Mutating a nanobody against the toxin ParE1

The target is ParE1, a toxin from Planktotalea frisia. The binding site is largely helical, with a hydrophobic patch (I14, Y18, I34, L35, F38) bordered by polar and charged residues (N15, R22, D27, R31, D42, R46). The N-terminal segment, including S3 and F4, lies alongside.

The binder is a nanobody of 115 residues. Initially its CDR2 covers target F38 and D42, while CDR1, CDR3 and the framework meet target L35, R31 and Y18.

Structures and outcomes here are computed predictions, plausible but untested by experiment. Each mutant is built from and compared with the current lead, the best design so far.

Mutant 1. R54S, F58Y and Y59L, all in CDR2, likely make the nanobody a tighter binder than the starting design. R54 lay against target D42 but close to the like charge of R46. Serine removes that presumed repulsion and hydrogen bonds to target S3 and D42. Y58 keeps the packing on target I14 and F38 and adds a hydrogen bond to N15, while position 59 remains peripheral. Although binder K64 loses its salt bridge to target D8, this becomes the current lead.

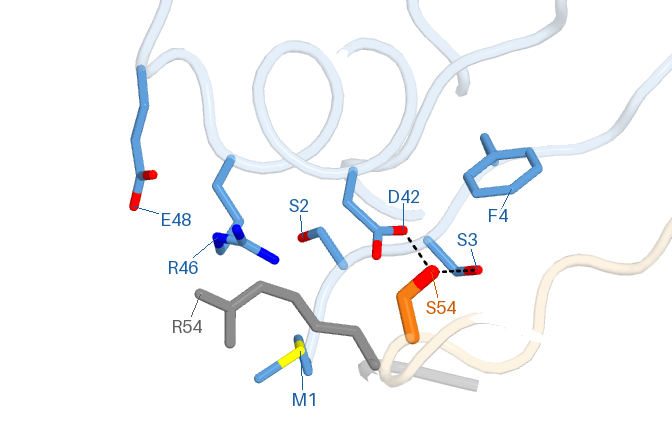
R54S near target S3, D42 and R46, with the old side chain gray, the new one orange and target residues blue. Each close-up shows one of several predicted models, with close polar atoms joined by dashes; the text follows the consensus of the predictions, so the two can differ.

Mutant 2. Binding strength for the S54E, L59W, R98I, E103T variant seems far lower than for the current lead, and the model cannot place it reliably. Glutamate at 54 would bring a negative charge beside target D42. In CDR3, isoleucine cannot keep the salt bridge from R98 to target D39.

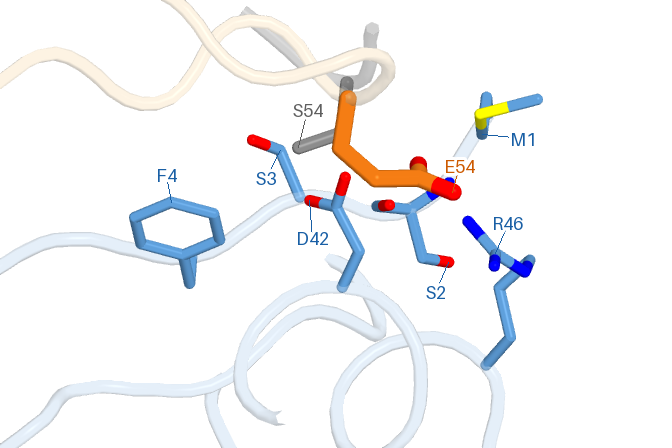
S54E, laid onto the earlier pose, near target S3 and D42.

Mutant 3. T52H with R53K is predicted to weaken binding. T52 packed on target F4, F38 and D42 and hydrogen bonded to D42. Histidine keeps F38 but bonds to D39 instead, and K53 only grazes D39. Binder S54 also loses its bond to target D42, suggesting that the larger ring unsettles CDR2.

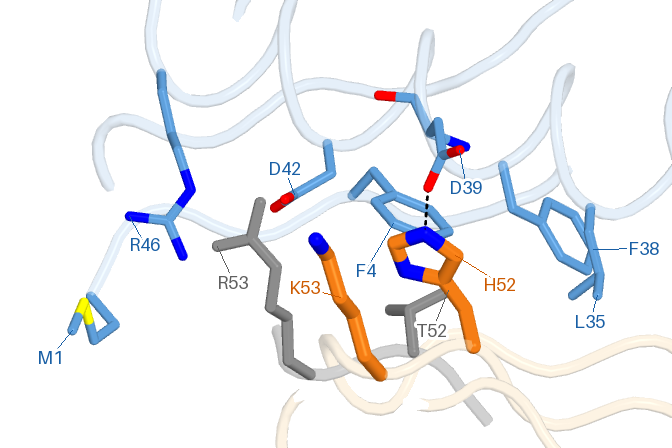
T52H and R53K near target F38, D39 and D42.

Mutant 4. T52L, G55R, R98S and E103K modify the binder, and its predicted affinity falls sharply, leaving no dependable complex. Leucine cannot make the hydrogen bond from T52 to target D42, and serine gives up the salt bridge to D39. K103 would put a positive charge near target R31.

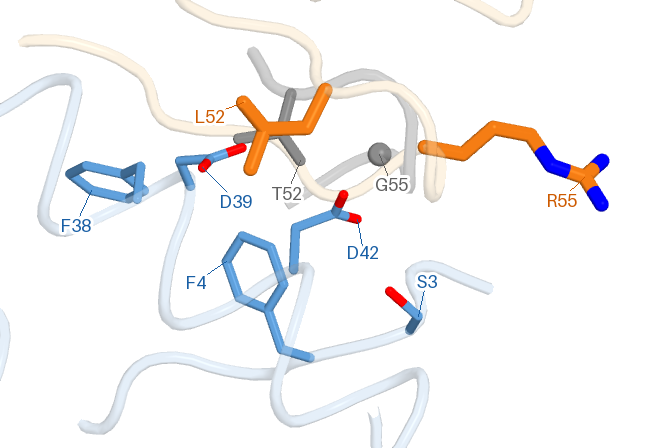
T52L and G55R near target S3, F4 and D42.

Mutant 5. The mutations are Y35R, G55N, Y58G and E103Q. The predicted outcome is a large loss of affinity, with the binding mode uncertain. Y35 in CDR1 rested on target R31 and L35, where arginine would face a like charge. Glycine at 58 removes the ring covering target I14 and F38. Either could be costly.

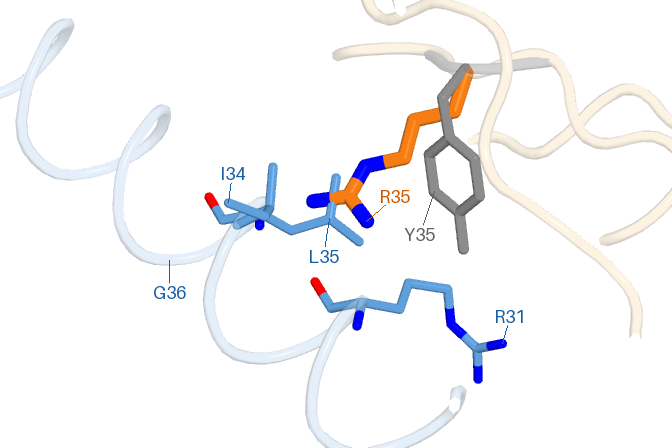
Y35R, laid onto the earlier pose, near target R31 and L35.

Mutant 6. G55S and G56D likely make a much looser binder, for which no convincing pose emerges. These CDR2 glycines only brushed the target, G55 at S3 and G56 at S3 and F4, so lost contacts hardly explain the result. Glycine permits backbone angles that other residues resist, and the loop may need that freedom.

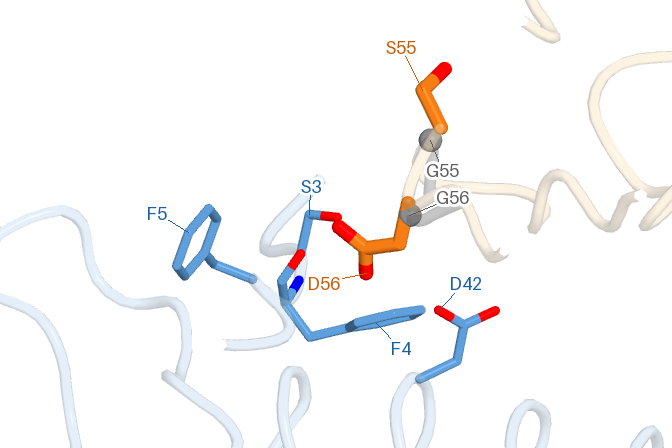
G55S and G56D, laid onto the earlier pose, near target S3 and F4.

Mutant 7. Binding strength for the I50L, T52I, L59T variant seems far below that of the current lead, and its placement is unresolved. I50 packed on target L35 and F38, and leucine branches differently. Isoleucine at 52 adds bulk and lacks the hydroxyl that bonded to target D42. Hydrophobic character alone does not appear to ensure a fit.

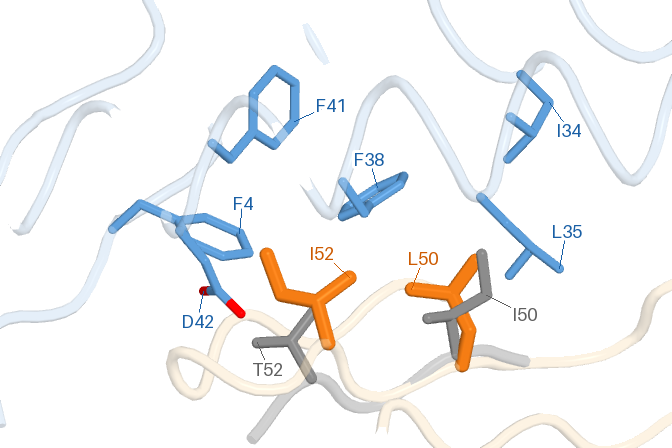
I50L and T52I, laid onto the earlier pose, near target L35, F38 and D42.

Mutant 8. Y35N, G56K, Y58K and R98K are predicted to weaken binding greatly, and no trustworthy structure results. Two rings that covered the target's hydrophobic patch, Y35 on L35 and Y58 on I14 and F38, give way to polar or charged groups. A loop glycine goes too, so the conservative R98K cannot be judged here.

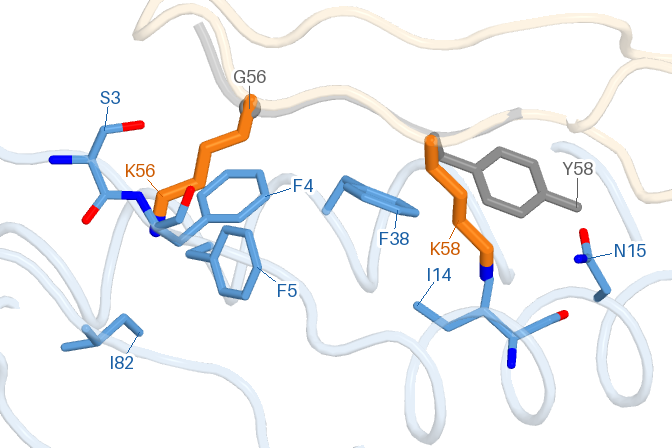
Y58K and G56K, laid onto the earlier pose, near target F4, I14 and F38.

Mutant 9. With Y58S, R98T and E103K, modelled affinity drops steeply and the pose becomes uncertain. Serine retains a hydroxyl but is probably too small to cover target I14 and F38. In CDR3, the salt bridge to target D39 is forfeited and a lysine is placed near R31.

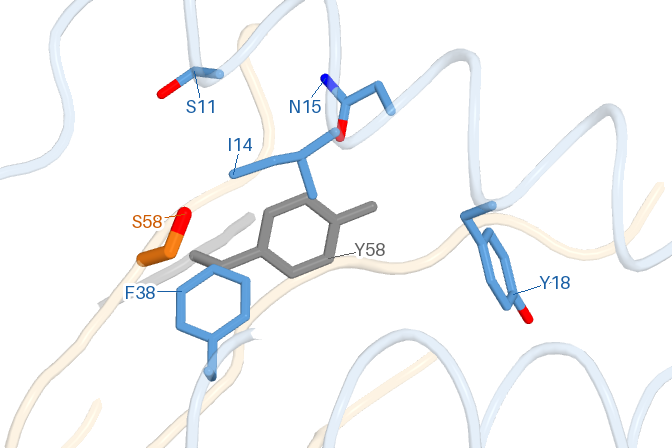
Y58S near target I14, N15 and F38.

Mutant 10. The mutations are Y58F and R98K. The predicted outcome is a large gain of affinity. Phenylalanine, the original residue, keeps the packing on target I14, N15 and F38 without the hydrogen bond to N15. K98 stays on target L35 but loses the salt bridge to D39. Elsewhere, binder R45 pairs with target D27, and binder R53 gains a backbone hydrogen bond to target D42. The two lost bonds thus seem dispensable, though neither mutation can be credited alone. This becomes the current lead.

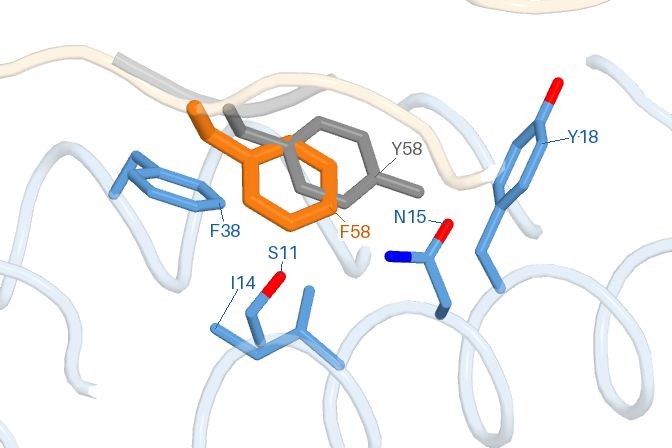
Y58F near target I14, N15 and F38.

Mutant 11. T52Y, R53E and G56F likely give a far looser binder, which the model fails to seat with any certainty. Large rings replace the small T52, nestled against target F4 and F38, and G56, now bonded through its backbone to target S3. Crowding is plausible, and E53 would also bring an acid near target D42.

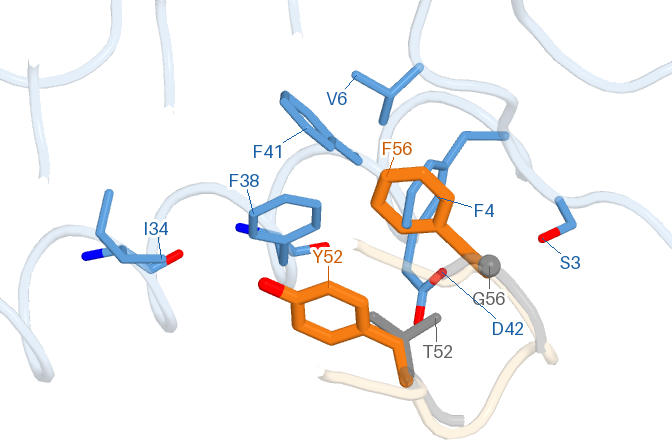
T52Y and G56F, laid onto the earlier pose, near target S3, F4 and F38.

Mutant 12. Binding strength for the K98A, E103L variant seems much lower than for the current lead. Alanine still touches target L35, but leucine trades the salt bridge between E103 and target R31 for packing on P28 and R31. CDR2 also loses backbone bonds to target S3 and D42. New contacts with target R22 and D39 apparently do not compensate.

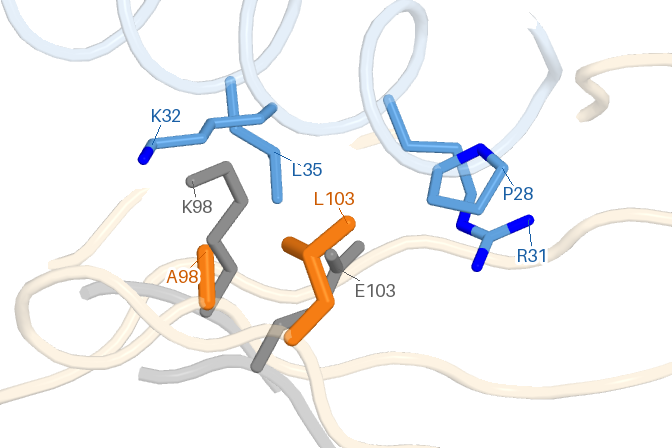
K98A and E103L, with the old binder laid onto the new pose, near target P28, R31 and L35.

Mutant 13. Y35F, G56N, T57I and F58Y are predicted to weaken binding substantially. F35 keeps its packing but loses the hydrogen bond to target R31. N56 bonds to target D42 in place of the backbone bond to S3, Y58 bonds to target S11, and position 57 stays marginal. Binder L47, R53 and S54 lose bonds to target Y18, D42 and S3, respectively, which may outweigh the additions.

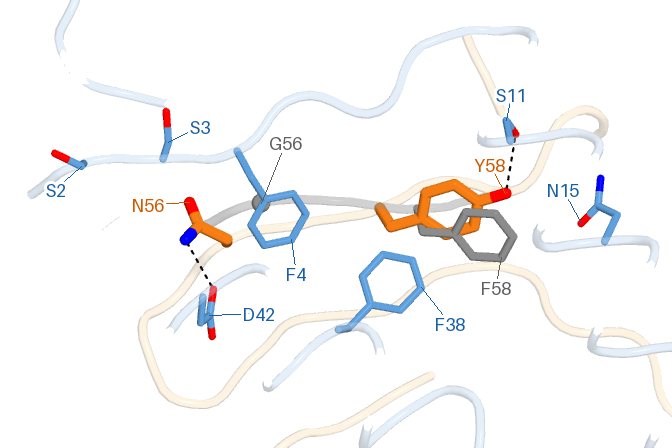
F58Y and G56N near target S3, S11, F38 and D42.

Mutant 14. G56L and F58Y alter the binder, and its expected affinity falls a long way, with no reliable docking. Tyrosine at 58 was compatible with a defined complex in mutant 1. Suspicion therefore rests more on leucine, which adds bulk where G56 bonded to target S3.

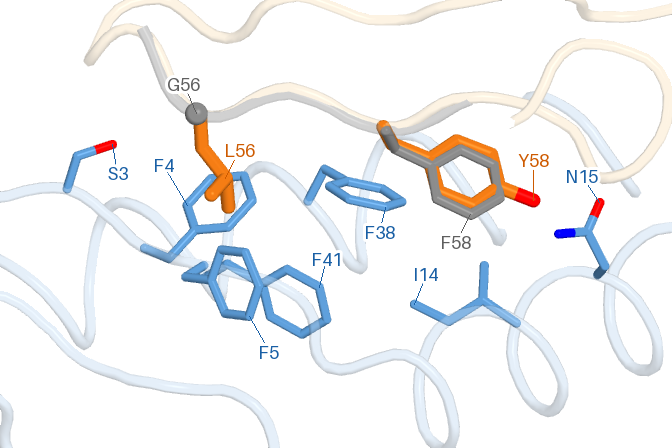
G56L and F58Y, laid onto the earlier pose, near target S3, F4 and F38.

Mutant 15. The mutations are R53S, G55L and G56T. The predicted outcome is a large loss of affinity, without a settled pose. Serine would relieve the like-charge approach of R53 to target R46, but any benefit is probably overwhelmed by replacing both glycines beside target S3.

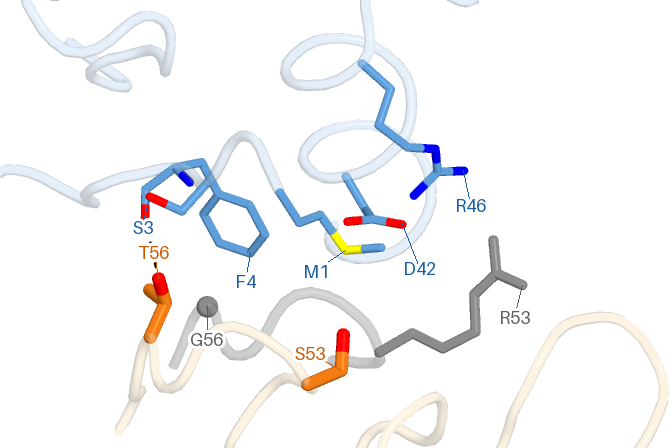
R53S and G56T near target S3, D42 and R46.

Mutant 16. S30G, T52A, T57I and L59Y likely make a tighter binder. Alanine keeps the contact with target F4 while giving up F38 and D42, so the threonine hydroxyl appears unnecessary. The restored Y59 gains a backbone hydrogen bond to target N15. G30 in CDR1 just grazes target M1, and I57 remains peripheral. Binder Q44 gains contacts with target R22 and D27, and binder F58 with target S11. The gain cannot be assigned to one mutation, and all four enter the current lead.

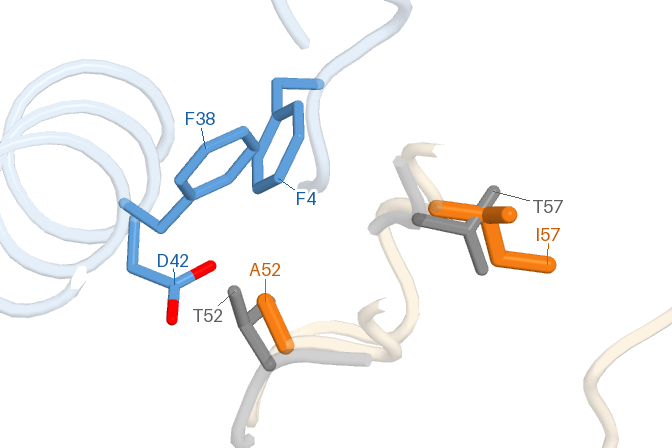
T52A and T57I near target F4, F38 and D42.

Mutant 17. Binding strength for the A52G, S54T, G56D, E103D variant seems far lower, and its position on the target is unclear. Glycine removes the methyl group touching target F4, and threonine may crowd the bonds from S54 to target S3 and D42. G56 is again replaced, and the shorter D103 may not reach target R31.

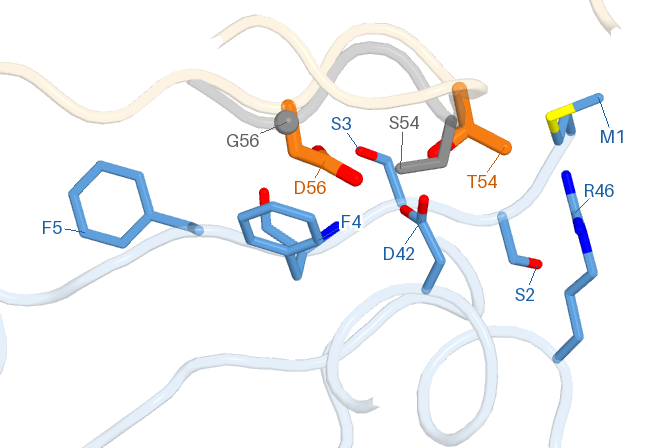
S54T and G56D, laid onto the earlier pose, near target S3, F4 and D42.

Mutant 18. R53N, G55S and G56I are predicted to weaken binding severely, leaving the complex ill defined. As in mutant 15, the positive charge near target R46 is removed together with both glycines. Distortion of the loop that bonds to target S3 and D42 is a reasonable inference.

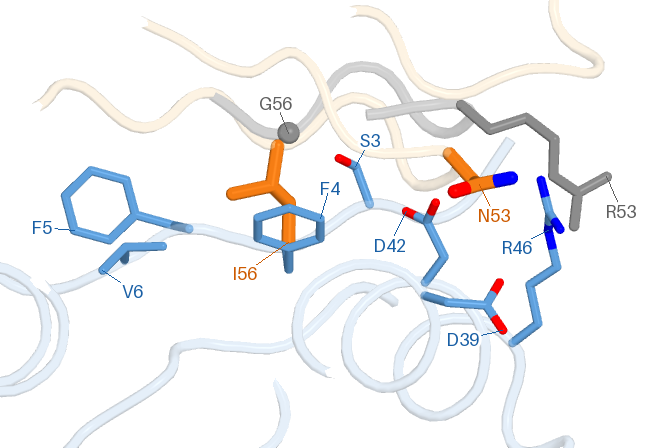
R53N and G56I, laid onto the earlier pose, near target S3, D42 and R46.

The best design overall is mutant 16, which is predicted to bind much more strongly than the start and has a confidently modelled interface. Its net mutations are S30G, T52A, R54S, T57I and R98K. For comparison, here are the three sequences, each numbered sequentially rather than by an antibody scheme.

Target: MSSFFVSDAASLRINEIYRCTRKTWGDPQARKYILGLFDLFDQLARRERPWRVIPAEFGVQGYFTQYEKHFLFWRKRKDGGISILSILAQNMDVANHLSSDAK

Starting design: QVQLQESGGGLVQAGGSLRLSCAVSGISFSDYGSYWYRQAPGKQRELVAIITRRGGTFYADSAKGRFTISRDNTKNTVYLQMDNLKPEDTAVYYCNARYKDDEYWGQGTQVTVSS

Final design: QVQLQESGGGLVQAGGSLRLSCAVSGISFGDYGSYWYRQAPGKQRELVAIIARSGGIFYADSAKGRFTISRDNTKNTVYLQMDNLKPEDTAVYYCNAKYKDDEYWGQGTQVTVSS

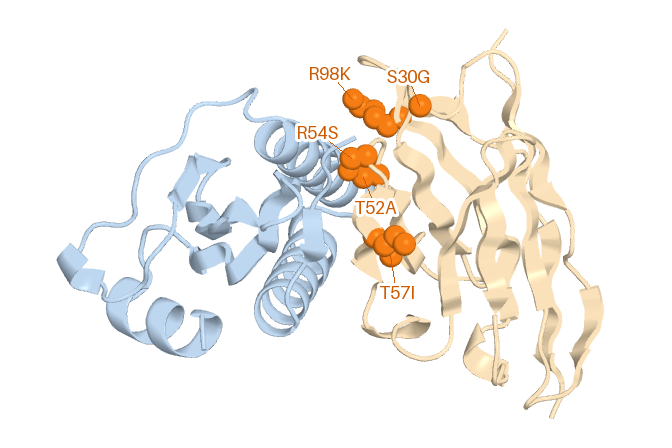
The final complex, with the target pale blue, the binder pale orange and side chains that differ from the start as orange spheres.

Against this target, the predictions favor a compact CDR2 beside a well-covered hydrophobic patch. They favor alanine at binder position 52 against target F4, serine at 54 bonding to target S3 and D42, and glycines at 55 and 56. Phenylalanine at 58 and isoleucine at 50 cover target F38, while Y35 and K98 rest on target L35 and E103 pairs with target R31. From the framework, Q44, R45, L47 and D61 engage target R22, Y18 and N15.

The predictions disfavor bulk at binder position 52, replacement of either loop glycine, loss of the rings at 35 and 58, and substitution of E103. Because the mutations always came in groups, these preferences are inferred from recurring patterns, and none is established for a single position.